Nanobody edits against a flowering-plant thioredoxin

The target was thioredoxin from Mesangiospermae.

Target sequence: MGANFSMVESESGPSRVVIDFSATWCGPCQFIEPTFKELSSKYTNVDFVKIDVDELEAVAQEFAVEAMPTFIFVKKGKVVDKVVGARKDELQTKIEKHRT

Starting nanobody sequence (numbered sequentially, not by an antibody scheme): QVQLQESGGGLVQAGGSLRLSCAASGTIFSISEMGWYRQAPGKERELVAGILSRKLLLYADSVKSRFTISRDNAKNTVYLQMNSLKPEDTAVYYCAAAGSGFGSKAYWGQGTQVTVSS

Co-folded model of the target and the binder:
């Protein structure tokens, strides 16, 4: 998490969010996109958010994203994990780890 | 296409409050992220507060506890309640919105001036 920003839960109850930082020029991002969509349909208690790093640069900078894709896991307003690269099995494993 | 219209800016004395509104219109079905940015003269545009999902809000540390971002989905409108305003908050405030699909573009409003006098 960037030093100049704080994350806050917006609704009652525990939150689970996976943030996919990607770019349209990024081949690995295109490769894993169908998997990201499939996982979002499977884990409906988790919010899946996609940020295009060229369109919303300030947000990507706050999470120190340096390679695409990067998946940031947020639980109860805190970053708890990340996956760098189009690593489908690791992505699903970490969703399972943090969804409860 | 999405159009964003900011309102609620103006001149206020330090310690005062303002509430900014940003109404989204057009093909807004796919908008999932909304936020407020600001740009002071001679500075780069910076994120002030964002709604990344129903469950996740971001705030710049310089505005946390003083500013509150909120969204009315029925009106497709995002708000920024700004309390305890300081001269350092003087800037043009921009609303931005984006969808969650691969390749989704960000849409930006025209900006609204906020001026905080001492």
């Amino acid at each position: 998490m960037g030093a100049n920003f704080s994350m806050v839960e917006s609704e009652s109850g525990p939150s689970r969010v996976v943030i996919d930082f990607s770019a349209t020029w990024c081949g690995p991002c295109q490769f894993i996109e169908p998997t990201f969509k499939e996982l979002s349909s499977k884990y409906t208690n988790v919010d899946f958010v996609k940020i295009d790093v060229d369109e919303l640069e300030a947000v990507a900078q706050e999470f120190a994203v340096e390679a695409m894709p990067t998946f940031i896991f947020v639980k109860k307003g805190k970053v708890v994990d990340k996956v760098v690269g189009a690593r489908k099995d690791e992505l699903q494993t970490k969703i399972e780890k943090h969804r409860t | 296409q999405v159009q964003l219209q900011e309102s609620g800016g103006g001149l206020v004395q330090a310690g005062g409050s303002l509430r900014l509104s940003c109404a989204a219109s057009g093909t807004i079905f796919s908008i999932s992220e909304m936020g407020w940015y600001r740009q002071a003269p001679g500075k780069e545009r910076e994120l002030v507060a964002g709604i990344l999902s129903r469950k996740l809000l971001l705030y710049a540390d310089s505005v946390k506890s003083r500013f509150t971002i909120s969204r009315d989905n029925a009106k497709n409108t995002v708000y920024l309640q700004m309390n305890s305003l300081k001269p350092e908050d003087t800037a043009v405030y921009y609303c931005a919105a984006a969808g969650s699909g691969f390749g989704s573009k960000a849409y930006w409003g025209q900006g609204t001036q906020v001026t905080v006098s001492s």

All structures and outcomes described here were computed from a structural model, and remain plausible but untested predictions.

Trial 1 made the edit S32H in the binder's CDR1, where serine had no lasting contact with the target. It was expected to reduce affinity relative to the starting design, which remained the incumbent, or best design so far. Histidine found no partner either. Elsewhere, binder K55 lost its salt bridge to target D47 and binder F102 left target C29, so the effect may have been indirect.

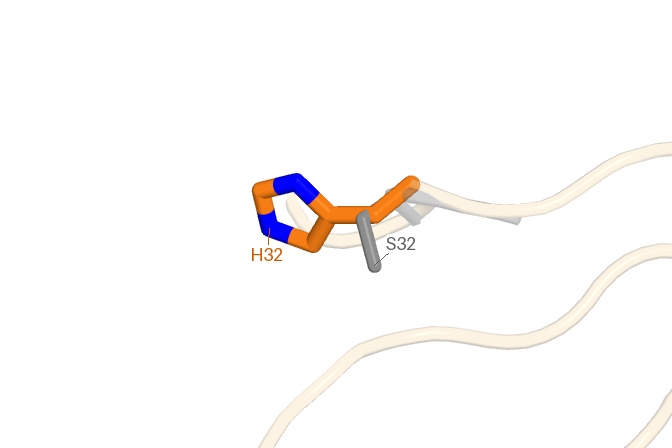
S32H, with the old side chain in gray and the new one in orange; target residues are blue in close-ups, but none lay near enough to draw here. Only one of the repeated predictions is pictured each time, with dashes for its possible hydrogen bonds; the description keeps to bonds found in a majority of the models.

Trial 2 tested L56I+G99D. Binder L56 in CDR2 rested against target M7 and V17, while G99 in CDR3 grazed target K50. The pair was predicted to be severely damaging. The variant could not be placed reliably on the target, leaving no contacts to interpret. Branching near the backbone at position 56 or the loss of a flexible glycine could have been responsible, but the two effects were not separated.

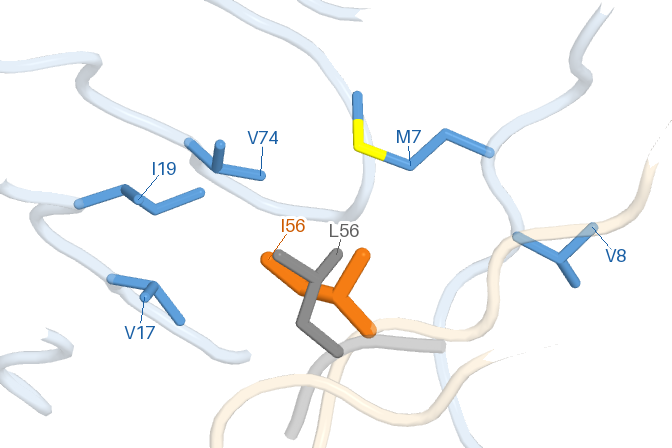
Binder edit L56I, with target M7, V8, V17, I19 and V74.

Trial 3 introduced L58F in CDR2, replacing a leucine that lay against target M7 and F63. This was expected to reduce affinity sharply, and no dependable binding arrangement emerged. Phenylalanine kept the position hydrophobic, so the likely problem was fitting a larger, rigid ring into the space that leucine had filled.

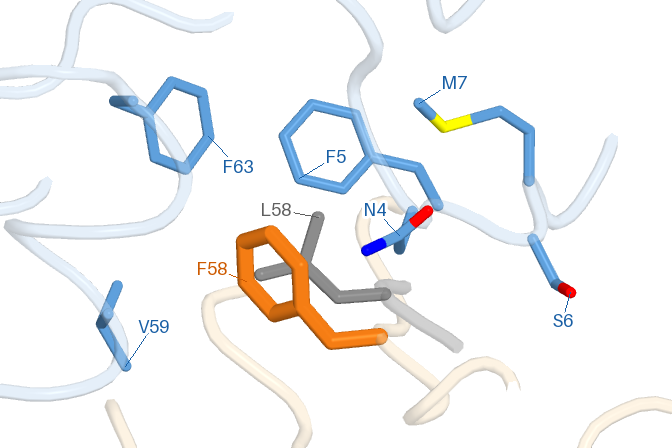
L58F among target residues including F5, M7, V59 and F63.

Trial 4 combined R54Y+L58W. Binder R54 in CDR2 made a backbone hydrogen bond to target S10 and a salt bridge with target D47, and L58 touched target M7 and F63. The combination was predicted to be highly damaging, with no trustworthy model of the complex. Tryptophan plausibly met the same crowding as phenylalanine, although removing the arginine's charge may also have contributed.

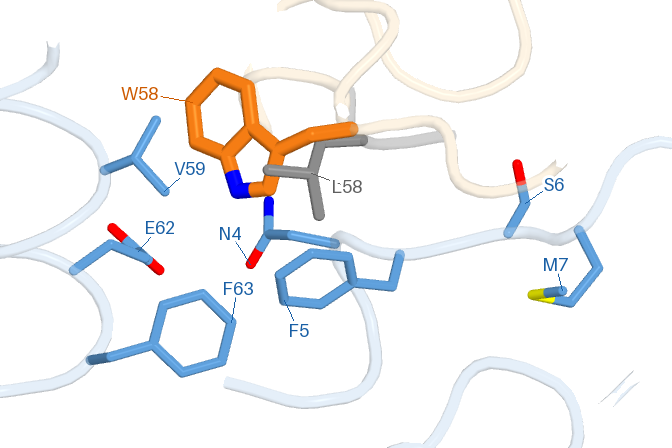
L58W, with nearby target residues including F5, M7, V59, E62 and F63.

Trial 5 made A106Y in CDR3. The alanine sat against target E55 and hydrogen-bonded to it through the backbone. The edit was expected to reduce affinity greatly. The binder's position became uncertain, perhaps because a bulky ring could not fit where the backbone approached the target so closely.

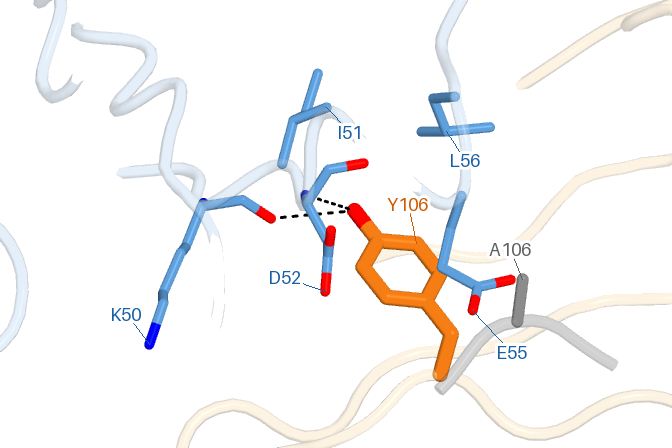
A106Y beside target K50, I51, D52, E55 and L56.

Trial 6 tested L52S in CDR2, where leucine lightly brushed target I19, V49, I51 and V59. Serine was predicted to be severely damaging, and the variant had no reliable placement. Even loose contact from leucine probably helped cover this hydrophobic patch, which a short, polar side chain would do poorly.

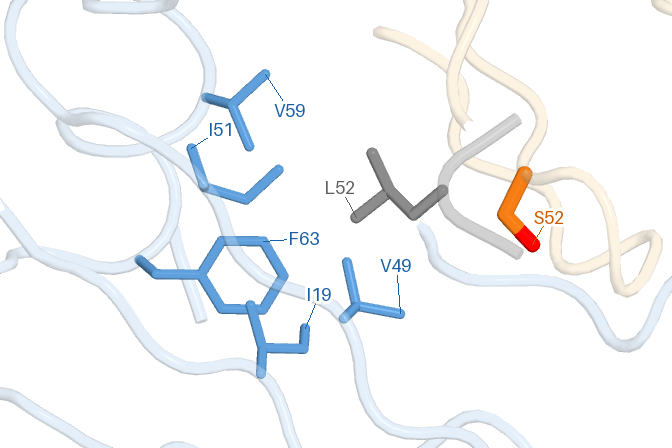
L52S laid onto the earlier design's pose, with target I19, V49, I51, V59 and F63.

Trial 7 returned to CDR1 with S32Q, replacing the serine that lacked a steady partner. The edit was predicted to be advantageous and was carried into a new incumbent. Glutamine made no persistent contact either, so the contacts did not explain why it fared better than serine while histidine had fared worse.

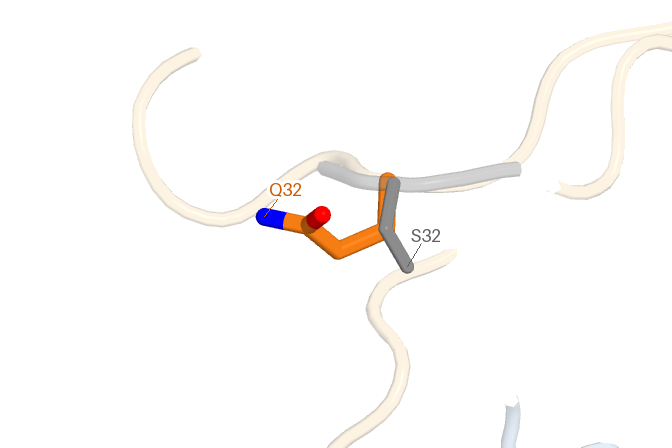
S32Q, with no target residue close enough to be drawn.

Trial 8 applied L52I to this incumbent, in which the leucine only skimmed target V49, I51 and V59. It was expected to reduce affinity and was not kept. Isoleucine settled against target I19 and V49. Binder L56 exchanged target I19 for V74, binder L57 reached target S10, and binder F102 lost target A23. Closer local packing may have been outweighed by these shifts, though the contacts gave no clear cause.

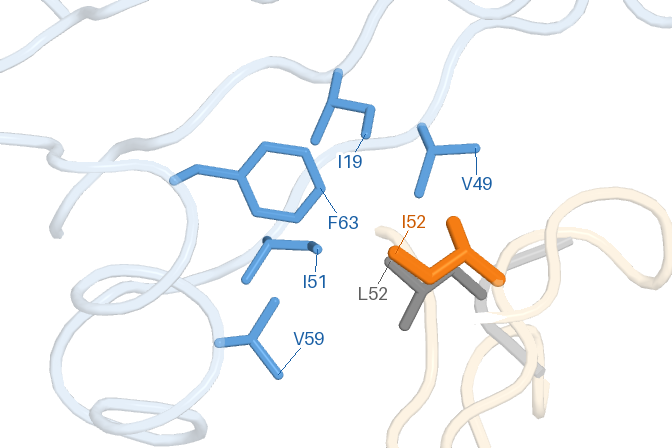
L52I facing target I19, V49, I51, V59 and F63.

Trial 9 made S53L in CDR2, removing a serine that hydrogen-bonded to target D47. The change was predicted to be highly damaging, and the complex could no longer be modelled with confidence. Leucine was probably too large for a spot so near the target strand carrying D47 and V49.

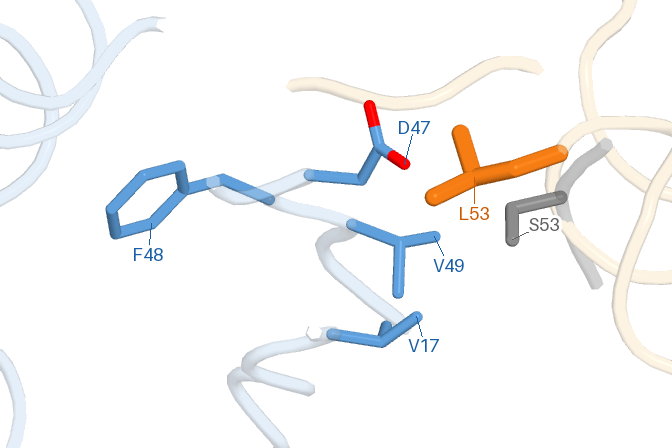
S53L next to target V17, D47, F48 and V49.

Trial 10 introduced G103S in CDR3, where glycine made glancing contact with target T24 and D52. It was expected to reduce affinity by a wide margin. Serine held no steady contact, and the interface shifted. Binder E33 moved from target I51 to V49, binder Y37 and L56 lost target A58 and I19 respectively, and binder S53 and R54 gained contacts with target D47. Glycine may have allowed a loop shape that serine could not easily adopt.

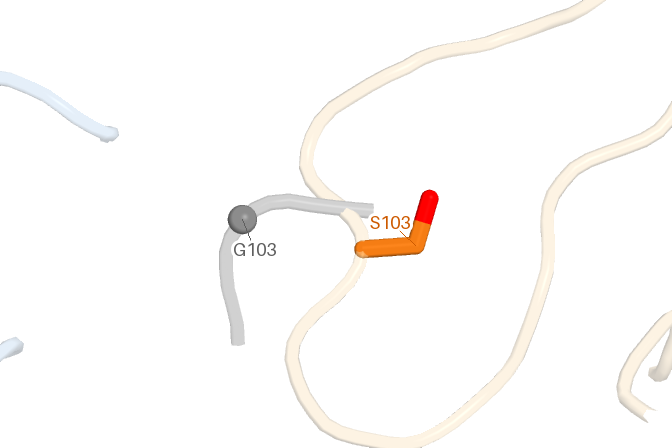
G103S, with the old binder laid onto the new pose and no target residue near enough to draw.

Trial 11 paired E33V+S53G. Binder E33 in CDR1 leaned on target I51, and S53 hydrogen-bonded to target D47. Together the edits were expected to enhance affinity, and both joined S32Q in the incumbent. V33 packed against target L56, while G53 just brushed target D47 and V49. Binder Q32 now hydrogen-bonded to the backbone of target F48, and binder L52 pressed against target I51 and F63, although binder K55 and L56 lost their packing with target D47 and I19 respectively. Taking a charge off a hydrophobic surface and trimming position 53 plausibly allowed a closer fit, but neither edit was tested alone.

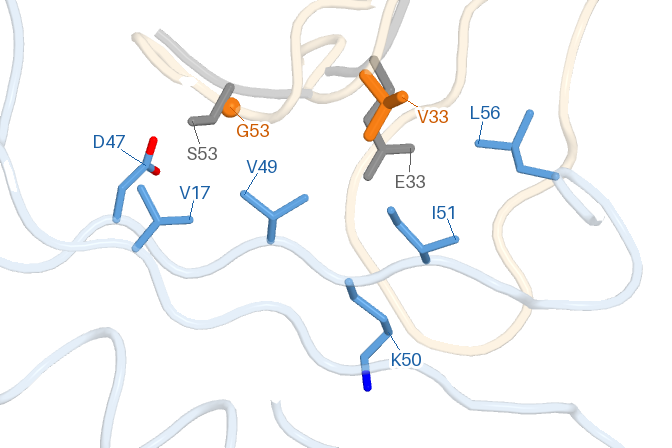
E33V+S53G, with target V17, D47, V49, K50, I51 and L56.

Trial 12 made L52I in the updated incumbent, whose leucine lay against target I51 and F63. The edit was predicted to be advantageous and was retained. Isoleucine contacted target I19, V49 and F63, and binder Q32 also reached target V49, while binder F102 left target Q30 and E33. The same edit had been unfavorable in trial 8, which suggested that E33V+S53G had changed the local fit to suit isoleucine's branched shape.

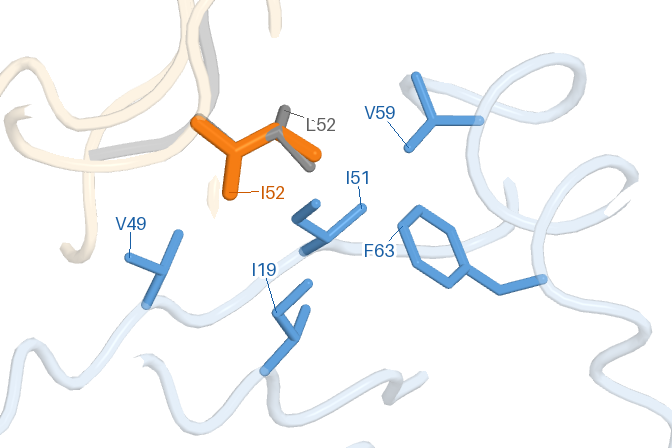
L52I surrounded by target I19, V49, I51, V59 and F63.

Trial 13 tested K55S+S100A. Binder K55 in CDR2 shared a backbone-to-backbone hydrogen bond with target S10, bonded to the backbone of target G13 and P14, and lay against target P14 and S15. S100 in CDR3 had no regular partner. The pair was predicted to be tolerated, with essentially no change, and the incumbent stood. S55 kept only the bond to S10, and A100 stayed unengaged. New packing of binder A98 on target L56, and of binder F102 on target Q30 and E33, may have offset the lost lysine contacts.

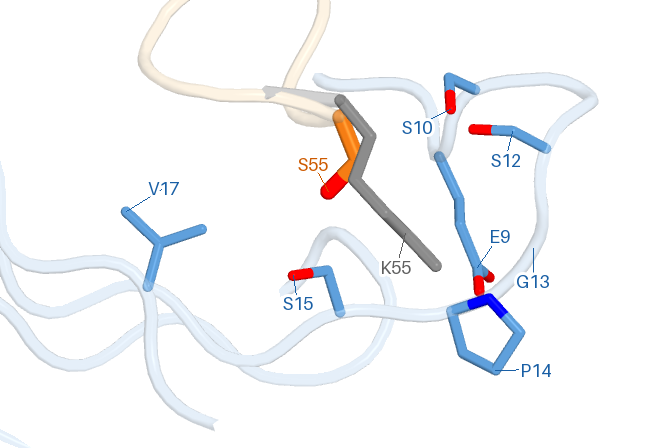
K55S near target residues including S10, G13, P14 and S15.

Trial 14 made K55S alone, replacing the same lysine beside the target loop from S10 to S15. It was predicted to be neutral and was not adopted. Serine kept the backbone bond to target S10, touched G13 and hydrogen-bonded to the backbone of P14. Binder K64 gained a hydrogen bond to target S6, and binder A98 met target L56. The backbone at position 55 apparently mattered more than the long, charged side chain.

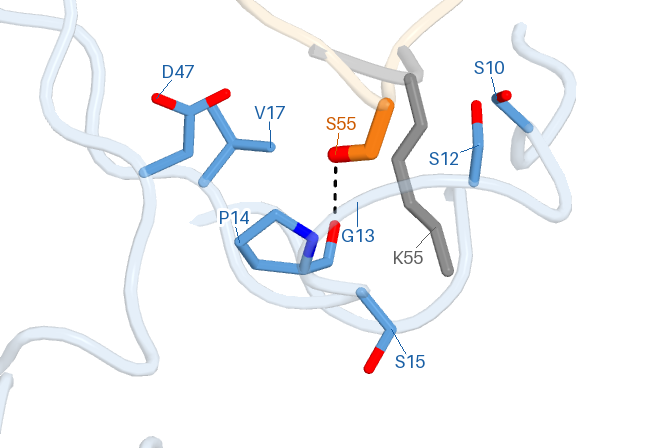
K55S, with target residues including S10, G13, P14, S15 and D47.

Trial 15 combined I28T+K55S. Binder I28 in CDR1 had no consistent target contact, while K55 engaged the loop just described. The edits were predicted to be tolerated without benefit, so the incumbent was unchanged. T28 found no partner, S55 repeated its contacts from trial 14, and binder K64 again bonded to target S6. Position 28 probably contributed little to the interface.

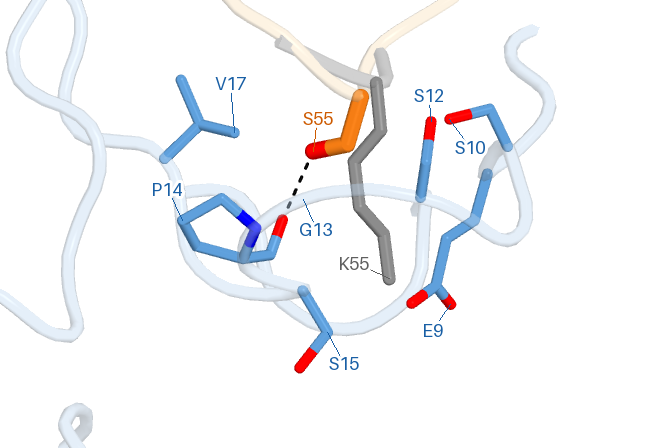
K55S alongside target residues including E9, S10, G13, P14 and S15.

Trial 16 introduced K105M in CDR3, where lysine made only marginal contact with target E55. It was expected to reduce affinity substantially. Methionine packed against that glutamate, and binder K64, A98 and F102 gained contacts, but binder A106 lost target L56. The lysine's positive charge may have complemented this acidic part of the target even without a salt bridge, a role that extra packing could not fill.

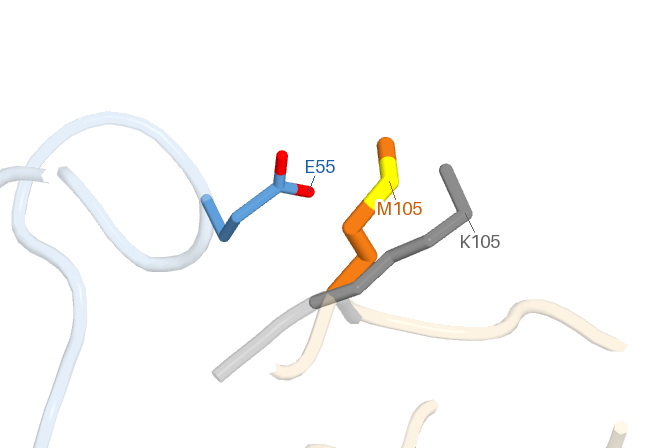
K105M beside target E55.

Trial 17 made G53E, replacing the glycine that lightly touched target D47 and V49. Glutamate was predicted to be severely damaging and was discarded. It packed against both residues, putting its negative charge close to that of D47. Binder I52 lost target I19 and F63, and the backbone bond from binder R54 switched from target D47 to S10, although binder K55 gained a salt bridge with D47. Charge repulsion probably added to the crowding already suggested by S53L.

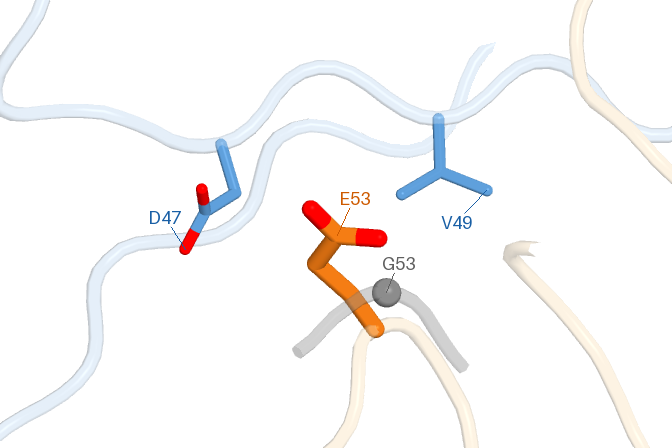
G53E, with target D47 and V49.

The best design overall was the incumbent from trial 12, carrying S32Q+E33V+L52I+S53G. Together these edits were expected to enhance affinity greatly over the start, and the interface was modelled with confidence.

Final nanobody sequence: QVQLQESGGGLVQAGGSLRLSCAASGTIFSIQVMGWYRQAPGKERELVAGIIGRKLLLYADSVKSRFTISRDNAKNTVYLQMNSLKPEDTAVYYCAAAGSGFGSKAYWGQGTQVTVSS

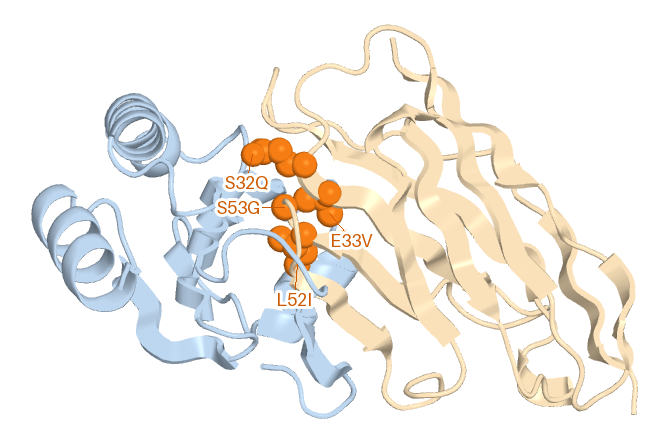
The whole final complex, with the target in pale blue, the binder in pale orange and the side chains that differ from the start as orange spheres.

The predictions favored a binder that paired its backbone with the target's N-terminal segment and covered the adjoining hydrophobic surface with well-fitted aliphatic side chains. Binder K55, L57, Y59 and D61 made the backbone bonds, to target S10, V8, S6 and N4 respectively, and position 55 accepted serine as readily as lysine. Binder L56 and L58 covered target M7, I52 covered target I19, V49 and F63, and V33 covered target I51 and L56. Isoleucine was preferred over leucine at 52 only once V33 and G53 were present. Around this core, the favored design had Q32 bonded to the backbone of target F48, R54 paired with target D47, and the positive K105 and small A106 near target E55.

The predictions argued against aromatic rings at binder positions 58 and 106, a small polar residue at 52, bulk or negative charge at 53, histidine at 32, serine in place of G103 and methionine in place of K105. L56I, G99D and R54Y appeared only in unfavorable pairs, so their individual effects remained unknown.